Target, 4a-hydroxytetrahydrobiopterin dehydratase from Chlorarachniophyceae: MDSLKEKKCAACEGLVDALPMEEIQKFVPRVPEWELYEEEKVPKIRRRYRVKNFVEGVKFFNDICEIAESENHHPDLHLEGYQHVTVCIYTHSVRGLTENDFILAAKIDGLQPKLSKYHKSKQAQQTTK

Starting binder, 63 residues: QAYRKGNLVFVPYTGAVPFTDENGKPKERVASIFLVYRLEDPNDPSSLRIEGNERTRVYDRDQ

Every verdict on binding below rests on a score computed from a modelled interface; the structures are modelled too, and nothing here has been measured.

## Variant 1: L8Y, G15A, A31Y, E54T

Q: The starting design is the best design so far. In the binder, L8 and G15 lie on strand 2, A31 on strand 3 and E54 on strand 4. What do L8Y, G15A, A31Y and E54T do together?

A: The variant is predicted to bind worse, and the start stays the best design so far. Before the edits, A31 packs against target P32, G15 only grazes target P29, and L8 and E54 have no steady contact with the target. Afterwards the model finds no dependable placement for the binder, so no new contacts can be read. The added bulk at three of the positions may be hard to fit, but the four edits cannot be told apart here.

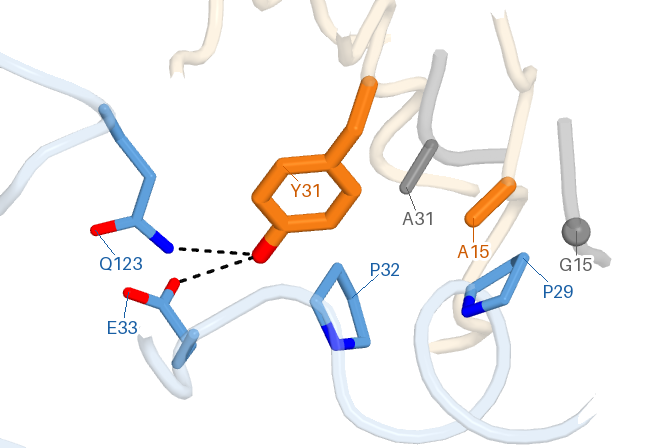
Close-up of the binder edits A31Y and G15A near target P29, P32, E33 and Q123, with the old side chains in gray, the new ones in orange and the target in blue. Throughout, dashed lines are the polar contacts of just the one model drawn; the text follows the consensus of the predictions, so the two can differ.

## Variant 2: G15Y

Q: Binder G15, on strand 2, has no side chain and sits beside target P29. What does a large aromatic residue do there, as G15Y?

A: Predicted affinity decreases sharply, and the start is kept. The glycine makes only slight contact with P29, and with tyrosine the modelled binding position is no longer reliable. A likely reason is size: a bulky ring needs room that this close approach may not offer.

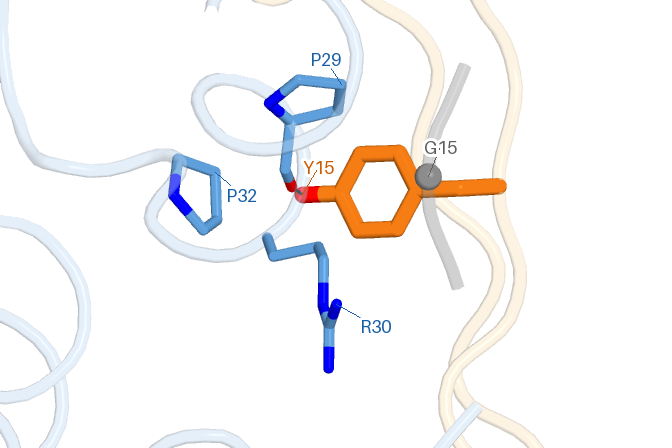
Close-up of the binder edit G15Y near target P29, R30 and P32.

## Variant 3: Y13Q

Q: Binder Y13, on strand 2, both packs against target Q25 and hydrogen-bonds to it. What happens when the ring is exchanged for a polar, flexible side chain, as Y13Q?

A: This edit is predicted to weaken binding by a large margin, so the start remains the best design so far. The tyrosine's two contacts with Q25 have no trustworthy replacement in the model. Glutamine can still hydrogen-bond, so the loss of the aromatic surface is the likelier problem, at least in this starting design.

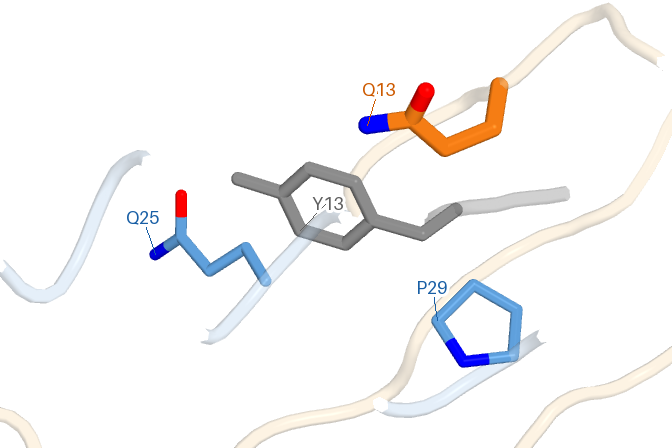
Close-up of the binder edit Y13Q near target Q25 and P29, with the variant laid onto the earlier design's pose.

## Variant 4: G15S

Q: Back at binder G15, what does a small polar side chain do next to target P29, as G15S?

A: G15S is computed to be strongly unfavorable, and the start is still the best design so far. Glycine's faint contact with P29 gives way to a complex the model cannot place with confidence. Serine is small, so the starting arrangement may have little space for any side chain here.

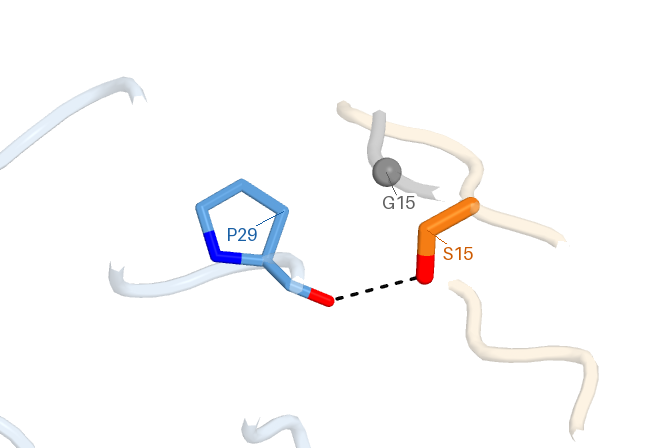
Close-up of the binder edit G15S near target P29.

## Variant 5: G15I

Q: What if the side chain at binder position 15 is greasy and branched, as G15I, with target P29 still the neighbor?

A: It is predicted to impair binding severely, and the start carries forward. Isoleucine could in principle suit a proline, yet no settled interface emerges from the model. Crowding is again the simplest inference, since the residue it replaces has no side chain at all.

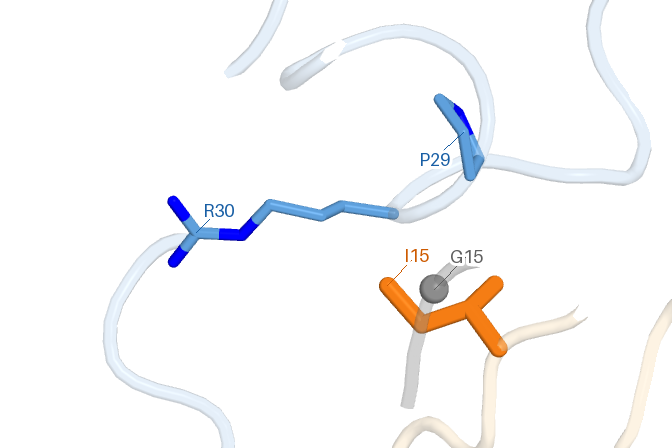
Close-up of the binder edit G15I near target P29 and R30.

## Variant 6: Y13F, Y37F, E51L, V58N

Q: Y13F (strand 2) and Y37F (strand 3) each remove a hydroxyl from the binder, while E51L and V58N change two strand 4 residues. What is their joint effect?

A: The set is predicted to bind far worse, leaving the start in place. Originally Y13 and Y37 both hydrogen-bond to target Q25, Y37 also packs on target M21, V58 packs on target Q123, and E51 just reaches target L36. None of these contacts can be traced reliably afterwards. Losing the two tyrosine hydroxyls may contribute, though nothing here separates them from the other two edits.

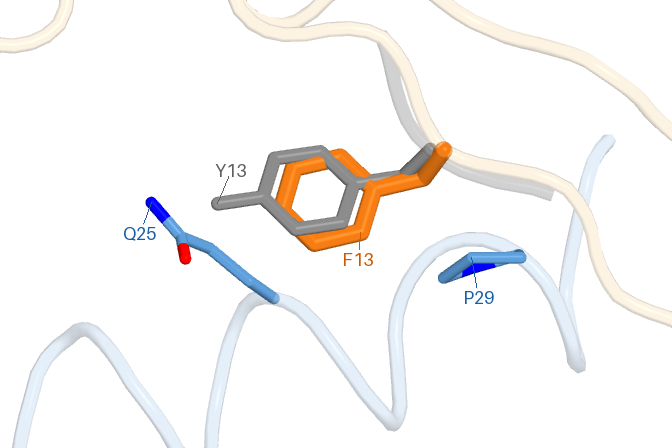
Close-up of the binder edit Y13F near target Q25 and P29.

## Variant 7: R55F

Q: Binder R55, on strand 4, hydrogen-bonds to the backbone of target K122 and packs on K122 and Q123. Can an uncharged aromatic ring stand in for it, as R55F?

A: A large drop in predicted affinity follows, and the start is retained. The model no longer gives a dependable interface. Phenylalanine has no polar group to offer the K122 backbone, which probably matters more than any packing its ring might supply.

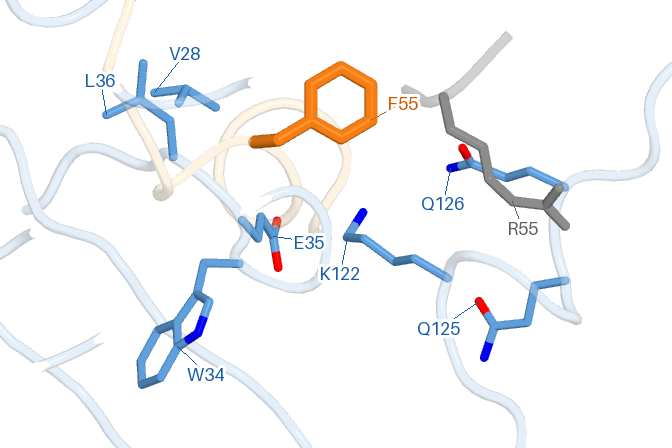
Close-up of the binder edit R55F near target K122, Q126, W34 and E35, with the variant laid onto the earlier design's pose.

## Variant 8: N53K

Q: Binder N53, on strand 4, hydrogen-bonds to the backbone of target W34 and L36 and packs on target E35. What does a longer, positively charged side chain do, as N53K?

A: N53K is predicted to weaken binding greatly; the start is still the best design so far. The asparagine's contacts are not recovered in any pose the model trusts. Lysine's charge might seem welcome near E35, but its length probably suits this site less well than the compact amide.

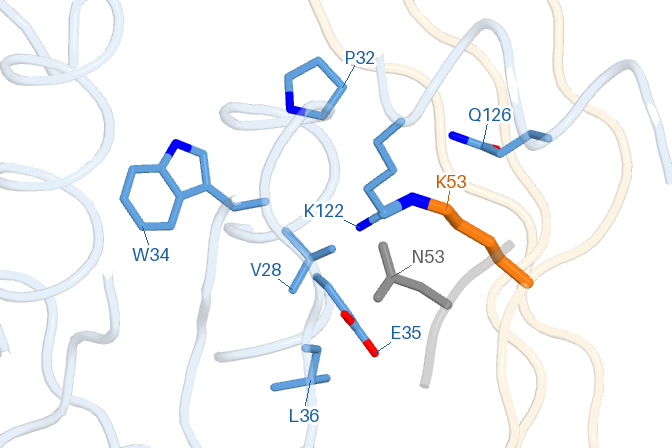
Close-up of the binder edit N53K near target W34, E35, L36 and K122.

## Variant 9: Y13Q, G15S, E51V, E54K

Q: Y13Q and G15S now appear together on binder strand 2, joined by E51V and E54K on strand 4. What does the combination do?

A: It is predicted to bind better than the start and becomes the best design so far. The binder shifts on the target. Q13 gives up Y13's contacts with Q25 and lightly touches P29, while S15 packs on P29 and hydrogen-bonds to its backbone. V51 touches target L36 and Y37 only lightly, and K54 has no steady contact. Elsewhere, binder R29 gains a salt bridge with target E33, though it also sits near the like-charged target R47; I50 gains packing on Q25 but loses Y37, I33 loses V28, and R49 loses E38. The shift may be what makes room for serine, but the gain belongs to the set.

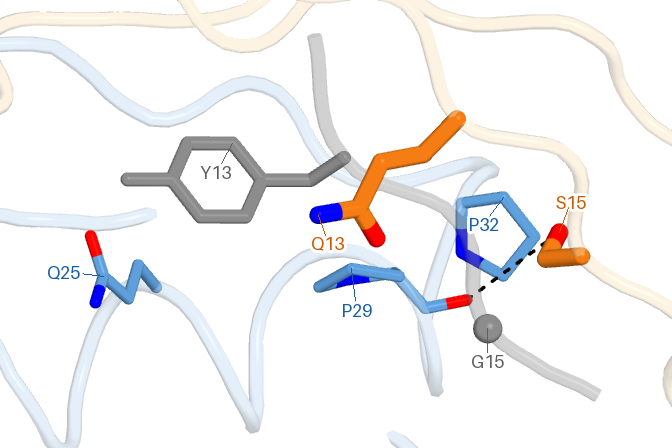
Close-up of the binder edits Y13Q and G15S near target Q25, P29 and P32.

## Variant 10: Y37N

Q: Binder Y37, on strand 3, packs on target M21 and hydrogen-bonds to target Q25. What does a short polar side chain do in its place, as Y37N?

A: Predicted affinity falls steeply, so the four-edit design stays the best so far. No confident set of contacts replaces those of the tyrosine. Asparagine is polar but lacks the ring, and is therefore a poor substitute for packing against M21.

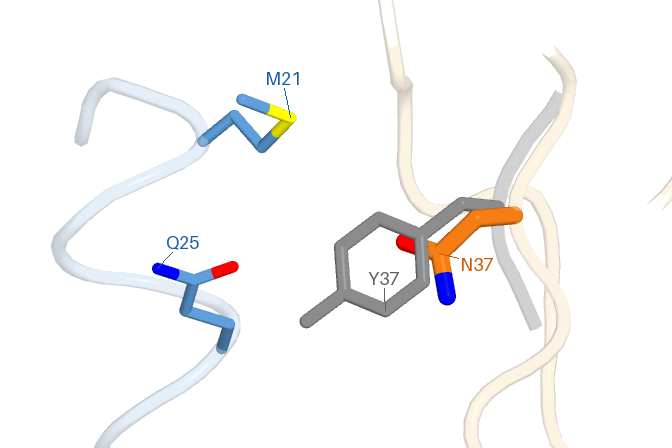
Close-up of the binder edit Y37N near target M21 and Q25, with the variant laid onto the earlier design's pose.

## Variant 11: Q13A, T20H, A31Y, N53K

Q: Q13A and T20H alter binder strand 2, A31Y strand 3 and N53K strand 4. What do they do as a group?

A: The group is predicted to impair binding heavily and is not carried forward. Beforehand, Q13 touches target P29, T20 makes a backbone hydrogen bond to target Q112, A31 packs on target P32, and N53 bonds to the backbone of target W34 and L36 while packing on V28 and E35. The model cannot place the edited binder reliably. N53K is a plausible contributor, having scored very poorly alone in the starting design, but the others are not cleared.

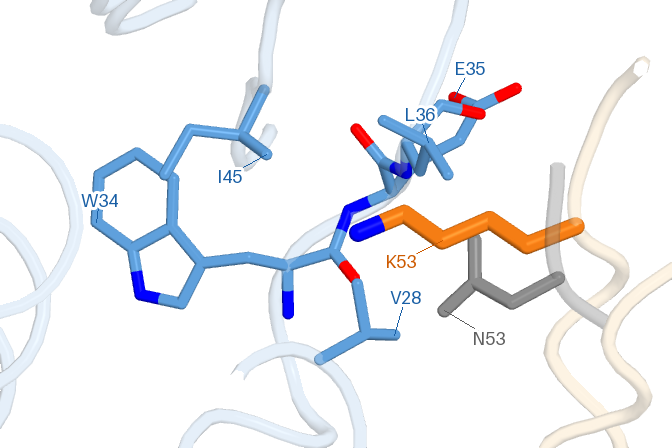
Close-up of the binder edit N53K near target V28, W34, E35 and L36, with the variant laid onto the earlier design's pose.

## Variant 12: K27R

Q: Binder K27, on strand 3, has no steady contact with the target. What does swapping one positive charge for another do, as K27R?

A: Predicted binding is essentially unchanged, and the best design so far keeps K27. Arginine makes no steady target contact either. With charge preserved and no partner in reach, a flat result is unsurprising.

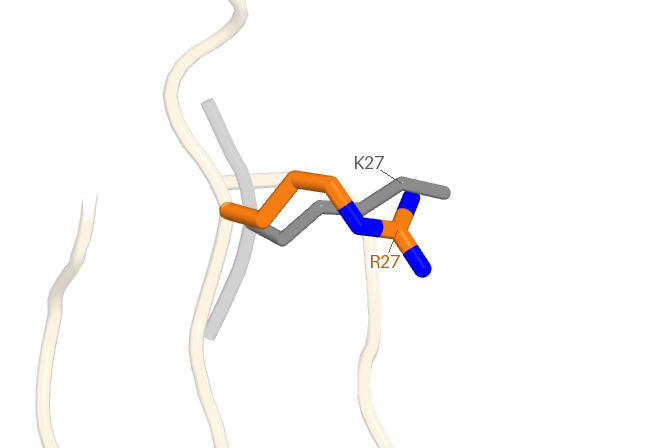
Close-up of the binder edit K27R, with no target residue close enough to be drawn.

## Variant 13: V9I

Q: Binder V9, on strand 2, also lacks steady target contact. What does one extra carbon do, as V9I?

A: V9I is predicted to improve binding, and the design carrying it becomes the best so far. Neither valine nor isoleucine has a steady contact with the target, so the contacts do not explain the gain.

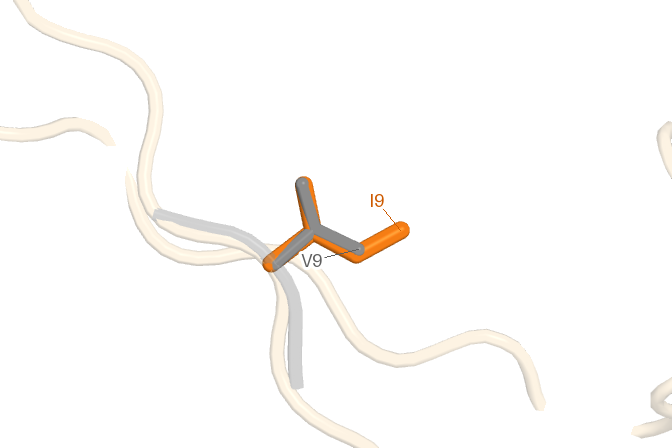
Close-up of the binder edit V9I, with no target residue close enough to be drawn.

## Variant 14: A31Y

Q: Binder A31, on strand 3, packs on target P32. On the current design, what does a large aromatic side chain with a hydroxyl do, as A31Y alone?

A: The edit is computed to be favorable, and Y31 joins the best design so far. It keeps the packing on P32, adds packing on target E33 and hydrogen-bonds to E33, while S15 loses its packing on P29. A ring for the proline and a polar group for the glutamate plausibly explain the improvement.

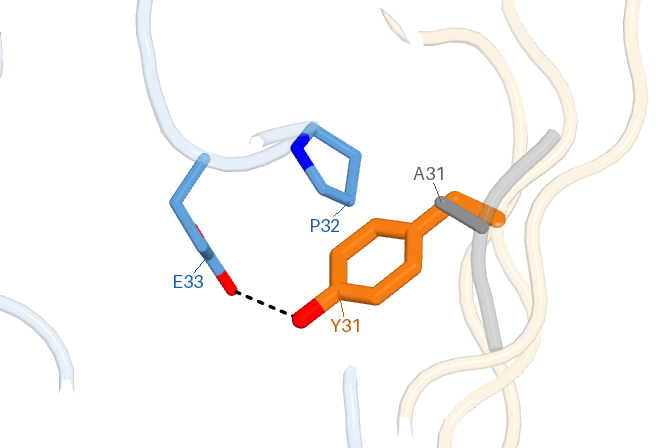
Close-up of the binder edit A31Y near target P32 and E33.

## Variant 15: K27R, Y31F, L35V, N53D

Q: Three edits fall on binder strand 3, K27R, Y31F and L35V, and one on strand 4, N53D. How does the set fare?

A: It is predicted to bind much worse, so the best design so far does not change. At the outset, Y31 packs on target P32 and E33 and hydrogen-bonds to E33, L35 packs on target Q25 and V28, N53 holds the backbone of W34 and L36 beside V28 and E35, and K27 touches nothing steadily. No reliable interface survives. A negative charge at position 53, close to target E35, could be costly, but the blame cannot be assigned within the set.

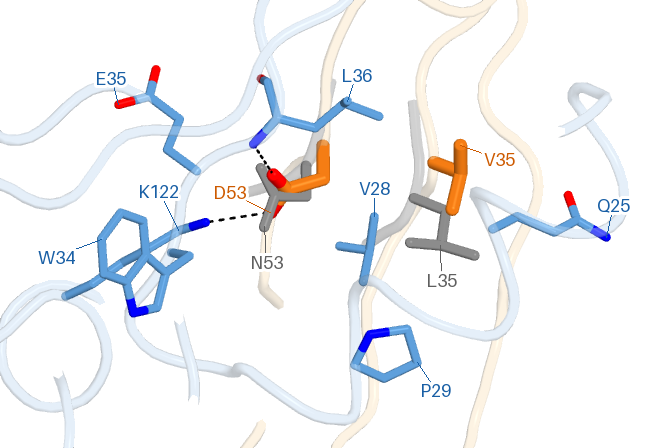
Close-up of the binder edits N53D and L35V near target Q25, V28, W34 and E35.

## Variant 16: Q13K

Q: Binder Q13, on strand 2, now packs on target P29. What does a positively charged side chain do there, as Q13K?

A: The predicted affinity hardly moves, and Q13 is kept. Lysine makes only a marginal contact with P29. Proline carries no charge for lysine to pair with, which fits the lack of any gain.

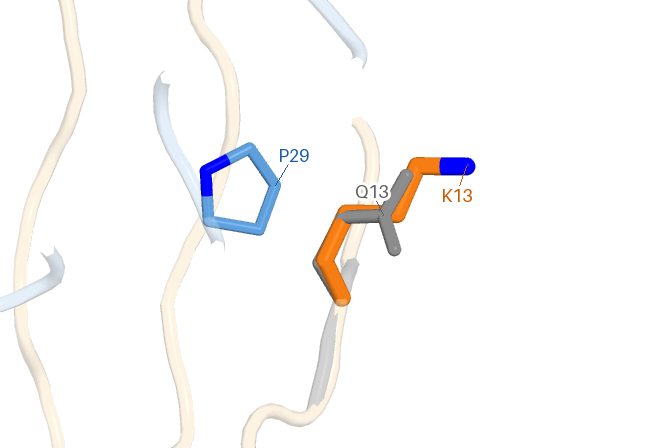
Close-up of the binder edit Q13K near target P29.

## What this target wants

The best design overall is the one reached with A31Y, carrying Y13Q, G15S, E51V, E54K, V9I and A31Y, and it is predicted to bind far better than the start: QAYRKGNLIFVPQTSAVPFTDENGKPKERVYSIFLVYRLEDPNDPSSLRIVGNKRTRVYDRDQ

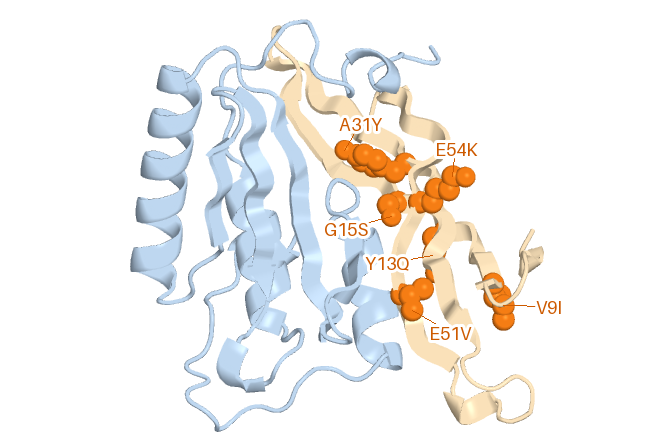
The whole final complex, with the target in pale blue, the binder in pale orange and the side chains that differ from the start as orange spheres.

The predictions favor a binder that meets target M21 to L36 with a mix of greasy, aromatic and polar side chains. Position 37 favors tyrosine, which packs on M21 and bonds to Q25; asparagine scores far worse, and phenylalanine did so only within a set. Position 53 favors asparagine, which reaches the backbone of W34 and L36. Lysine is best avoided there, and aspartate is suspect but untested alone.

At position 55, keep arginine over phenylalanine; in the final model it forms a salt bridge with E33. Position 31 favors tyrosine beside P32 and E33, at least once the binder has shifted. Greasy residues at 33, 35 and 50 cover P29, V28, Q25 and M21, though 33 and 50 were never varied and L35V was tried only in a set.

Positions 13 and 15 depend on context. In the starting design, Y13Q and every single replacement of G15 tried are predicted to do great harm, yet Q13 and S15 belong to a favorable set. Judge such edits again whenever the pose changes, and expect some gains, like that of V9I, to come without a contact that explains them.